# Designing a minibinder against the twitching motility protein PilT

The target is PilT from Eubacteriales: MIQIIAGEKGEGKTKHLIDMANRSAKSSNGHVVYLDNDRDHMFDLHHNIRFIETTDFPVSGYKEFYGFICGILSQDHDIDYVYIDGLLKLSRLSIEEAQSFIEKLNEISEKYNVKFIIGMNCKEKEIPENLKSFLIA

The starting binder is: GLVKVDMTQEEAEKKFKEYVEEAEKSGEPFSALYYAYRGNILYILIDKSGKPTLIVAAKKEVYLVEDGGEEAIKEAFELQEKLANQ

In silico complex, binder last:
């Protein structure tokens, strides 16, 4: 399952993601991962959440970031939720590249029964038509 | 593999910052990651060489490898998970 939260800076997207992640950690029997570029957000997260802060991945972005996600999932088969706070910023992907990446994540999500909740720093109207079915508020 | 070293978590973070500063001075691209779980921290630095520097910093134990490989990354994730669940 893929879910997308779209919003510009200051529209409450991060608070919404943190609230969802904390609920997942309390209700899930599996593991929760939260990816971000701001270490300060870790202090608002449940202590059982696996928190990853990264600098920007260099250059191509999308292949290295995808490989990193696959690497995490291959090490821990008990992951139920992966939260990504600011996909475009973390990966340096264009919206077009993010579309392809999200389609690949959807394949992984179905195969391994992992839920991806993805924050995107853009307006909802900027989300490509084929991804609009993944939008949540 | 990862080698146990005699330092605290605070010293481990300081050492990782030194690695990051050296990578910044080089002017070459690099990635630095901070992975936290239950107060156990895995630091990963990947530069142009592709050979990561890894620190696993738990409350009582710190482990390090310089110029590791893909197996060292896997070992570091497994070690952090093990220490976090003790």
């Amino acid at each position: 399952m893929i879910q997308i939260i779209a919003g510009e800076k200051g529209e409450g997207k991060t608070k919404h993601l943190i609230d969802m992640a904390n609920r997942s950690a309390k209700s899930s029997n599996g593991h929760v991962v939260y990816l971000d570029n701001d270490r300060d957000h870790m202090f608002d997260l449940h202590h059982n959440i696996r928190f990853i802060e990264t600098t920007d991945f260099p250059v191509s972005g999308y292949k290295e970031f995808y490989g990193f996600i696959c690497g995490i999932l291959s090490q821990d088969h008990d992951i139920d939720y992966v939260y990504i706070d600011g996909l475009l910023k973390l990966s340096r992907l264009s919206i077009e590249e993010a579309q392809s990446f999200i389609e690949k994540l959807n394949e992984i999500s179905e195969k391994y029964n992992v839920k991806f909740i993805i924050g995107m720093n853009c307006k909802e109207k900027e989300i490509p038509e084929n991804l609009k079915s993944f939008l949540i508020a | 593999g990862l080698v146990k070293v005699d330092m605290t978590q605070e010293e481990a973070e300081k050492k990782f910052k030194e690695y990051v500063e050296e990578a910044e001075k080089s002017g070459e691209p690099f990635s630095a990651l901070y992975y936290a779980y239950r107060g156990n921290i895995l630091y990963i630095l990947i530069d142009k060489s592709g050979k990561p520097t890894l620190i696993v910093a738990a409350k009582k134990e710190v482990y390090l490898v310089e110029d590791g490989g893909e197996e060292a990354i896997k070992e570091a994730f497994e070690l952090q998970e093990k220490l976090a669940n003790q």

All structures and effects on binding described here are computed, not measured, and may be mistaken.

## The binder's interface strand

Q: What does L33D/A36V do to the starting binder?

A: It is predicted to diminish binding greatly, and no reliable complex emerges. Binder L33 rests against target T54 and F68, while binder A36 hydrogen-bonds to target F51, backbone to backbone. Aspartate probably puts a costly charge beside the aromatic F68, though valine may share the blame.

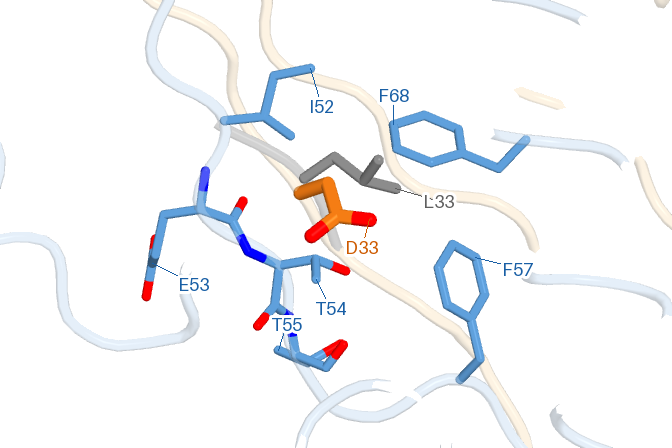
Binder replacement L33D near target T54 and F68, with old side chains gray, new ones orange and target residues blue. The close-ups each come from a single predicted structure, whose polar contacts are dashed; only those that persist from model to model count as bonds in the text.

Q: How does F30K/A32Q/Y34E fare?

A: Predicted binding drops sharply, with no credible placement. Binder A32 and Y34 pair their backbones with target T55 and E53, while binder F30 only grazes the surface. Glutamate at 34 gives up the ring's contact with target R39 and M42 and may repel E53.

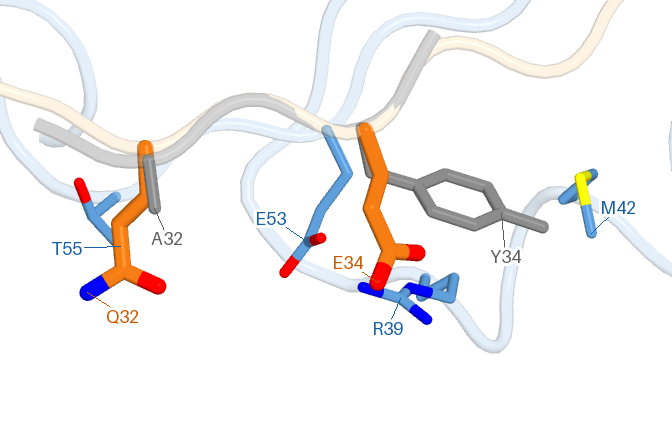
Binder replacements Y34E and A32Q near target R39, M42, E53 and T55.

Q: What about A32S/L33Y/A36L?

A: This design is predicted to diminish binding severely, leaving the complex unresolved. All three positions lie on the strand that meets target F51, T54 and T55. The old contacts do not reveal which larger side chain is responsible.

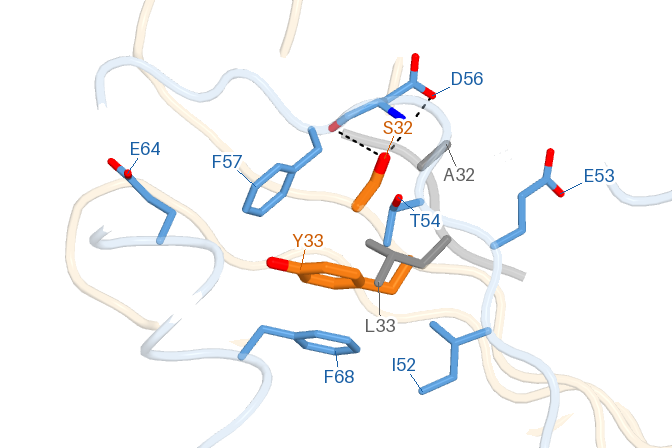
Binder replacements L33Y and A32S near target T54, F57 and F68.

Q: What follows from E13D/Y34Q/K74M?

A: A large loss of binding is predicted, without a dependable structure. Binder E13 forms a salt bridge with target R39, which the shorter aspartate may struggle to reach. The design also removes the binder's Y34 ring and alters K74, which lies against target Q75.

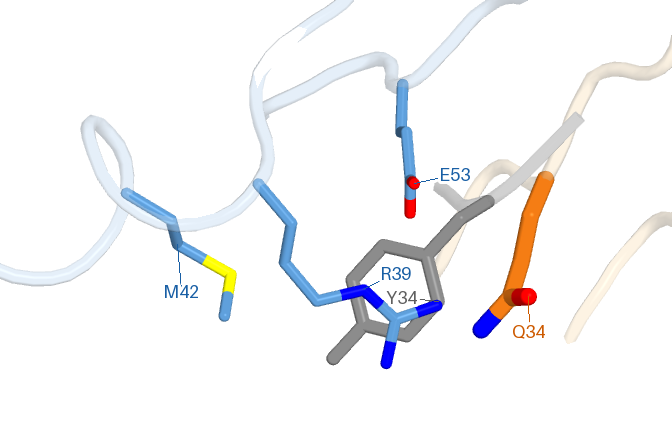
Binder replacement Y34Q near target R39, M42 and E53.

Q: How does the binder respond to Y34W/Y35M?

A: Computed binding falls steeply, and the binder finds no convincing position. Tryptophan may crowd the space beside target R39 and E53. Methionine at 35 removes a flat ring from target R50 and I52, which could also be costly.

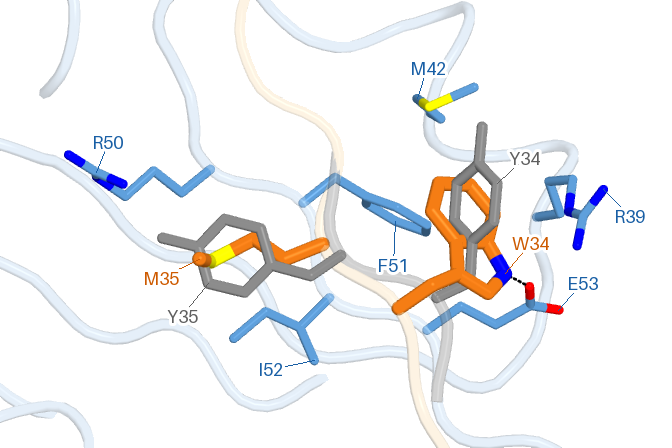
Binder replacements Y34W and Y35M near target R39, R50, I52 and E53.

Q: And L33Y/A36M?

A: The pair is predicted to boost binding and becomes the working design. Binder Y33 keeps leucine's contacts with target T54 and F68 and adds I52. Binder M36 retains the backbone bond to target F51 and reaches across R39, M42, F51 and E53, although binder Y34 loses R39. Both replacements plausibly bury more surface. Since tyrosine fits here, A32S or A36L is the likelier cause of the earlier loss.

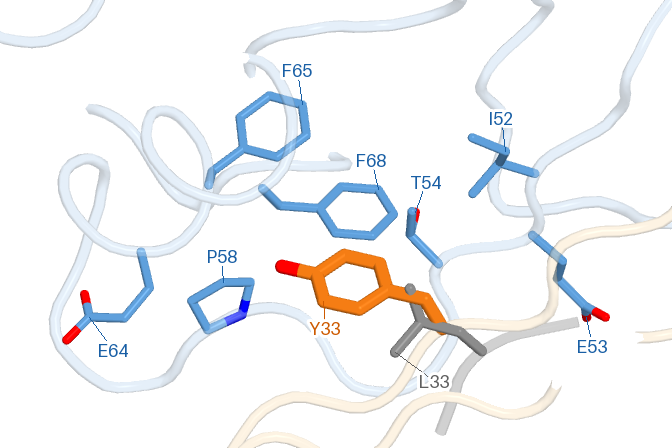
Binder replacement L33Y near target I52, T54 and F68.

## The second helix and the end of the strand

Q: What does F77I/E81M do to the working design?

A: It is predicted to diminish binding. Binder position 77 keeps target I72 but loses Q75, and binder Y35 gains I72. Methionine at 81 removes a like charge near target D76 but also sacrifices the salt bridge to target R50, which may matter more.

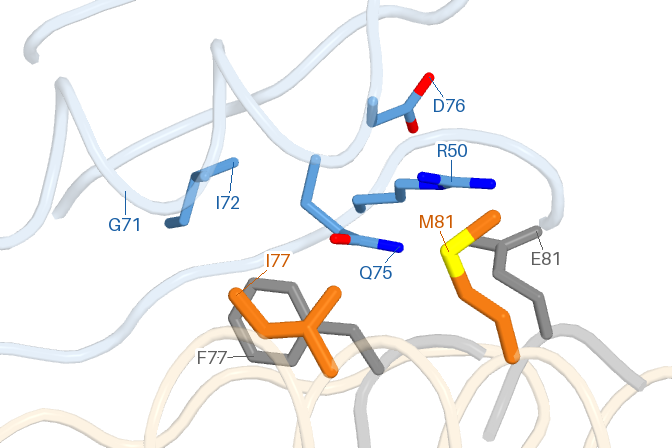
Binder replacements F77I and E81M near target R50, I72, Q75 and D76.

Q: What comes of Y37F/Q80L?

A: A boost in binding is predicted, and both replacements are carried forward. Binder F37 lies against target N48 and R50 as tyrosine did, and position 80 has no lasting target contact before or after. Binder S31 gains a hydrogen bond to target E64 and binder F77 reaches target F68, while binder Y33 loses I52. The benefit may therefore be indirect.

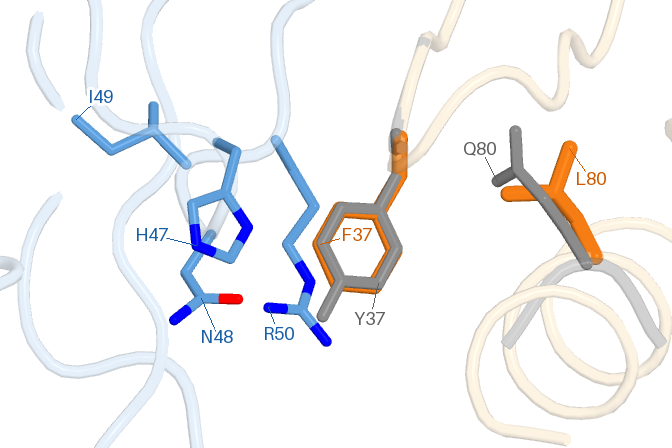
Binder replacements Y37F and Q80L, with target H47, N48, I49 and R50.

Q: How does F37Y/I73K compare?

A: Predicted binding is much weaker, and the binder docks differently. Its residue 37 leaves target N48 and R50 for E53. Position 73 makes no persistent target contact either way, but swapping a hydrophobic residue for lysine might disturb the binder's own packing.

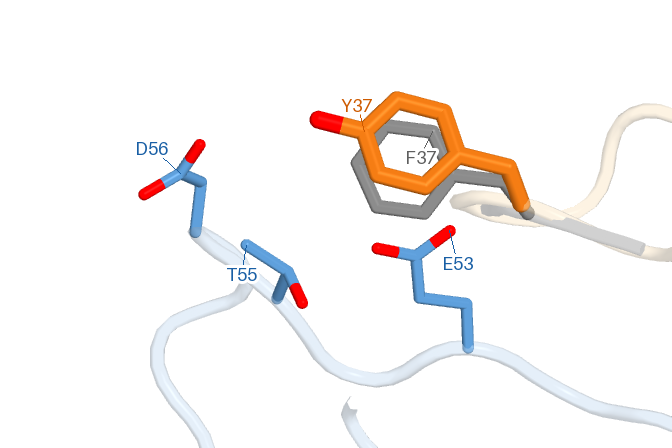
Binder replacement F37Y, with target E53, T55 and D56.

## Side chains along the strand

Q: What is the effect of E24K/Y34I/F77I?

A: Together they are predicted to boost binding, making this the working design. Binder I34 keeps its backbone bond and contact with target E53 and adds T55. Branched side chains favor strands, which may help. The binder's E13 regains its salt bridge to target R39, Y33 recovers I52, and A32 adds a hydrogen bond to T55. Binder K24 stays clear of the target, and I77 retains only Q75. No replacement can be credited alone.

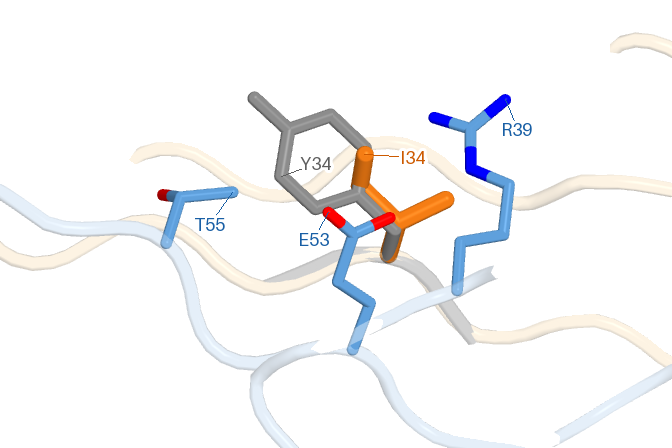
Binder replacement Y34I near target R39, E53 and T55.

Q: What happens with I34M/Y35K?

A: The pair is predicted to diminish binding drastically, with no trustworthy complex. Methionine gives up the branched side chain against target E53 and T55. Lysine strips the ring from target R50 and I52 and probably brings a repelling charge toward that arginine.

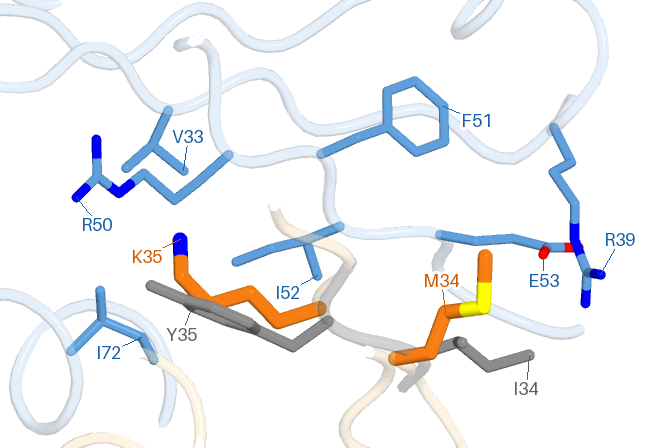
Binder replacements I34M and Y35K near target R50, I52 and E53.

Q: Where does F37Y/K74H/E78Q lead?

A: Predicted binding is essentially unchanged, and the working design stays. Binder Y37 keeps target N48 and R50 and hydrogen-bonds to R50, while binder H74 adds a hydrogen bond to target Q75. Position 78 remains away from the target. Exposed hydrogen bonds compete with water, perhaps explaining the lack of gain. Tyrosine's fit here points to I73K as the earlier problem.

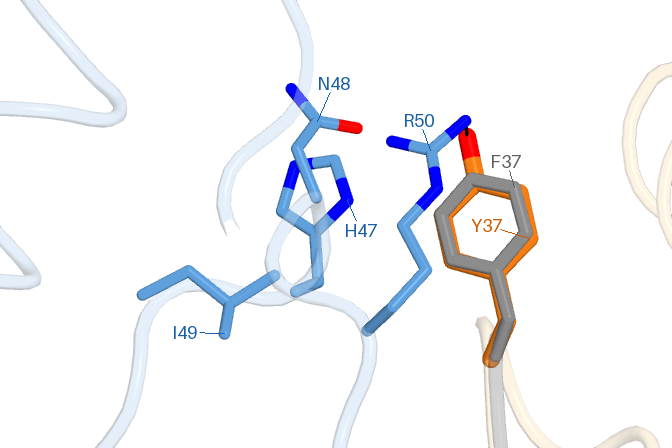
Binder replacement F37Y near target N48 and R50.

Q: What does A32L/M36E/R38M do?

A: A major drop in binding is predicted, and no firm arrangement appears. Leucine may crowd target T55, glutamate places a charge by target M42 and F51, and methionine cannot reproduce binder R38's side-chain hydrogen bonding. The binder may thus lose its hold on target N48.

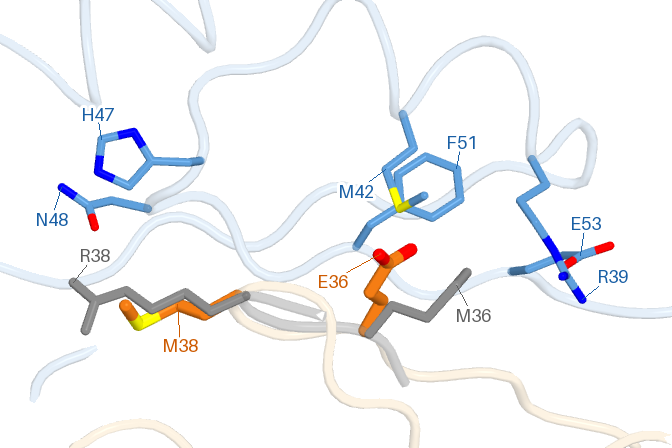
Binder replacements M36E and R38M near target M42, N48 and F51.

Q: And E13K/F37V?

A: These are predicted to diminish binding heavily, leaving the binder's placement uncertain. Lysine at 13 would turn attraction to target R39 into repulsion, and valine offers less surface than phenylalanine to target N48 and R50.

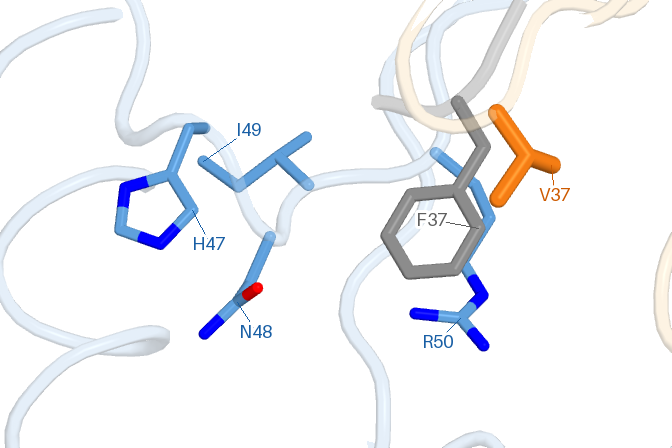
Binder replacement F37V near target N48 and R50.

## The strand and its flanking contacts

Q: How does K24N/K74N/E81Q turn out?

A: Modelled binding declines. Binder Q81 trades the salt bridge with target R50 for a probably weaker hydrogen bond. Binder N74 still meets target Q75, and N24 brushes target P58. Elsewhere, binder V20 gains target F57, but S31 loses its bond to E64.

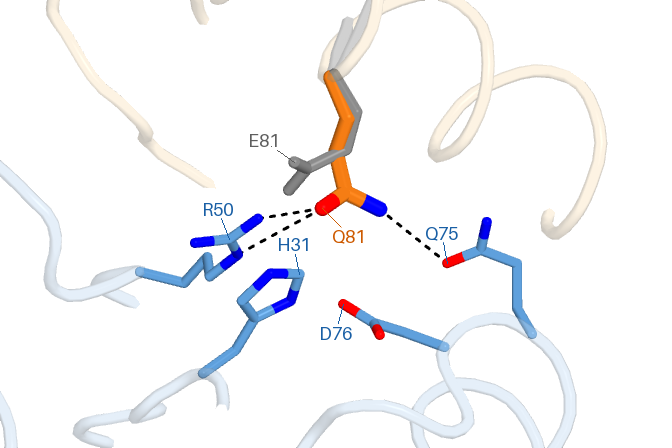
Binder replacement E81Q near target R50, Q75 and D76.

Q: What results from M36N/I44V?

A: The design is predicted to diminish binding. Binder N36 keeps target M42 and the backbone bond to F51 but no longer lies against R39 or F51. Binder V44 falls short of target F68, and binder A32 and S31 lose their hydrogen bonds. New contacts with target F57 and Q75 apparently cannot compensate.

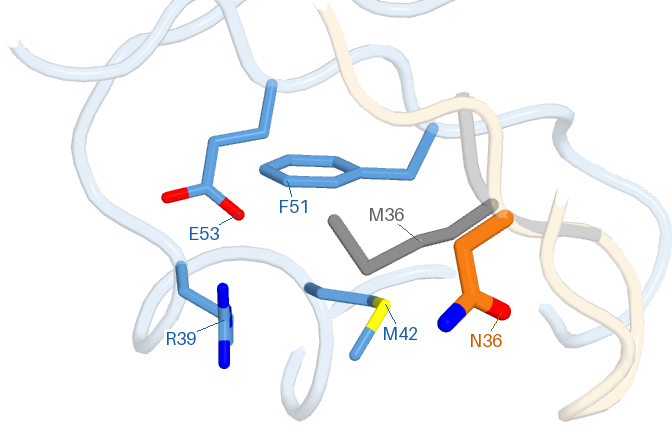
Binder replacement M36N near target R39, M42 and F51.

Q: What about A32H/Y35W?

A: Weaker binding is predicted. Binder W35 adds target I72 to R50 and I52, but binder H32 touches target T55 without alanine's hydrogen bonds, and binder S31 lets go of E64. The bulkier residues may pry this end of the strand loose.

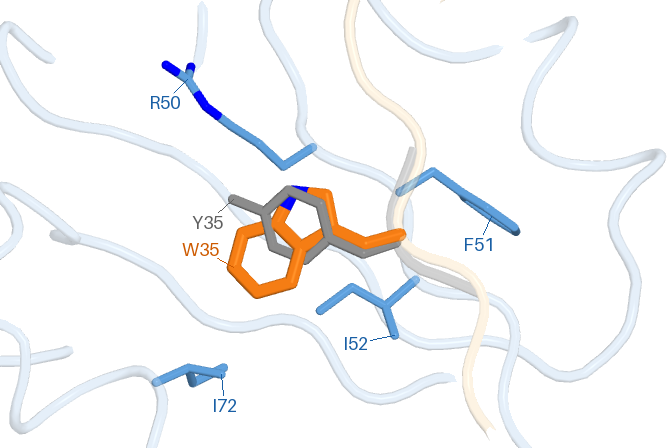
Binder replacement Y35W near target R50, I52 and I72.

Q: How does F30M/F37M/I77T perform?

A: It is predicted to diminish binding substantially. Binder M30 loses target F57 and only skims P58, while M37 keeps R50 but loses N48. Binder T77 stays against target Q75, now joined by E78 and E81, but the S31 bond to target E64 disappears. Flexible methionines seem poor substitutes for these rings.

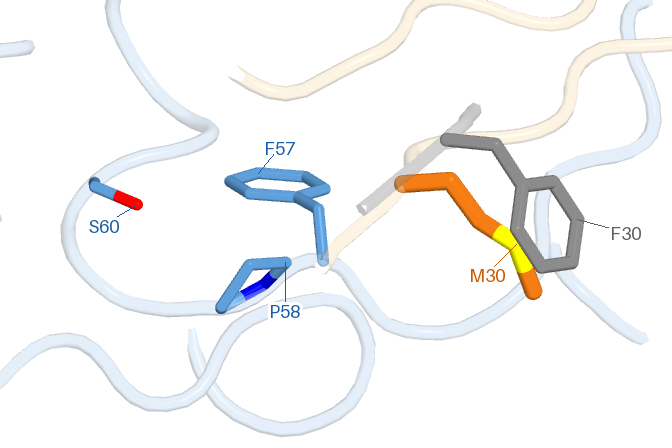
Binder replacement F30M near target F57, P58 and S60.

Q: What does F37W/E78D/E81M do?

A: Predicted binding falls a long way. Binder W37 still covers target N48 and R50, and D78 grazes Q75, but M81 exchanges the R50 salt bridge for contact with D76. Despite some new contacts, binder S31 and R38 lose their hydrogen bonds and Y33 loses target I52. Every design removing E81 is predicted to bind worse, although none changes it alone.

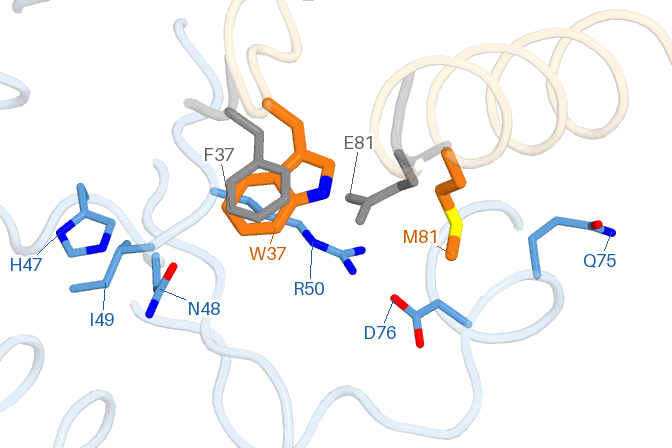
Binder replacements F37W and E81M near target N48, R50 and D76.

## The interface as a whole

The best design carries E24K/L33Y/Y34I/A36M/Y37F/F77I/Q80L. It has a confidently modelled interface and is predicted to bind far better than the start.

Its sequence is: GLVKVDMTQEEAEKKFKEYVEEAKKSGEPFSAYIYMFRGNILYILIDKSGKPTLIVAAKKEVYLVEDGGEEAIKEAIELLEKLANQ

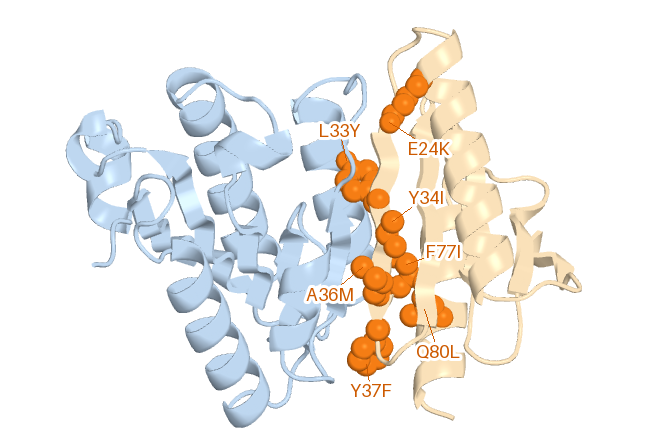
The final complex, with the target pale blue, the binder pale orange and side chains that differ from the start as orange spheres.

The predictions favor a binder strand whose positions 32, 34 and 36 pair through their backbones with target T55, E53 and F51. They favor small alanine at 32, branched isoleucine at 34 and long, nonpolar methionine at 36. Aromatic binder residues suit the surrounding surface: F30 against target F57, Y33 against I52, T54, F65 and F68 with a hydrogen bond to E64, Y35 against R50 and I52, and phenylalanine or tyrosine at 37 against N48 and R50. Binder I44 adds cover for target F68.

Around this core, the predictions favor binder glutamates at 13 and 81 opposite target R39 and R50, and hydrogen bonds from binder S31 and R38 to target E64 and N48. Binder positions 74 and 77, beside target Q75, appear more tolerant. They disfavor charges at binder positions 33 to 36, bulk at 32, lysine at 73, and loss of the rings or salt bridges. Because the replacements come in groups, each individual preference is an inference.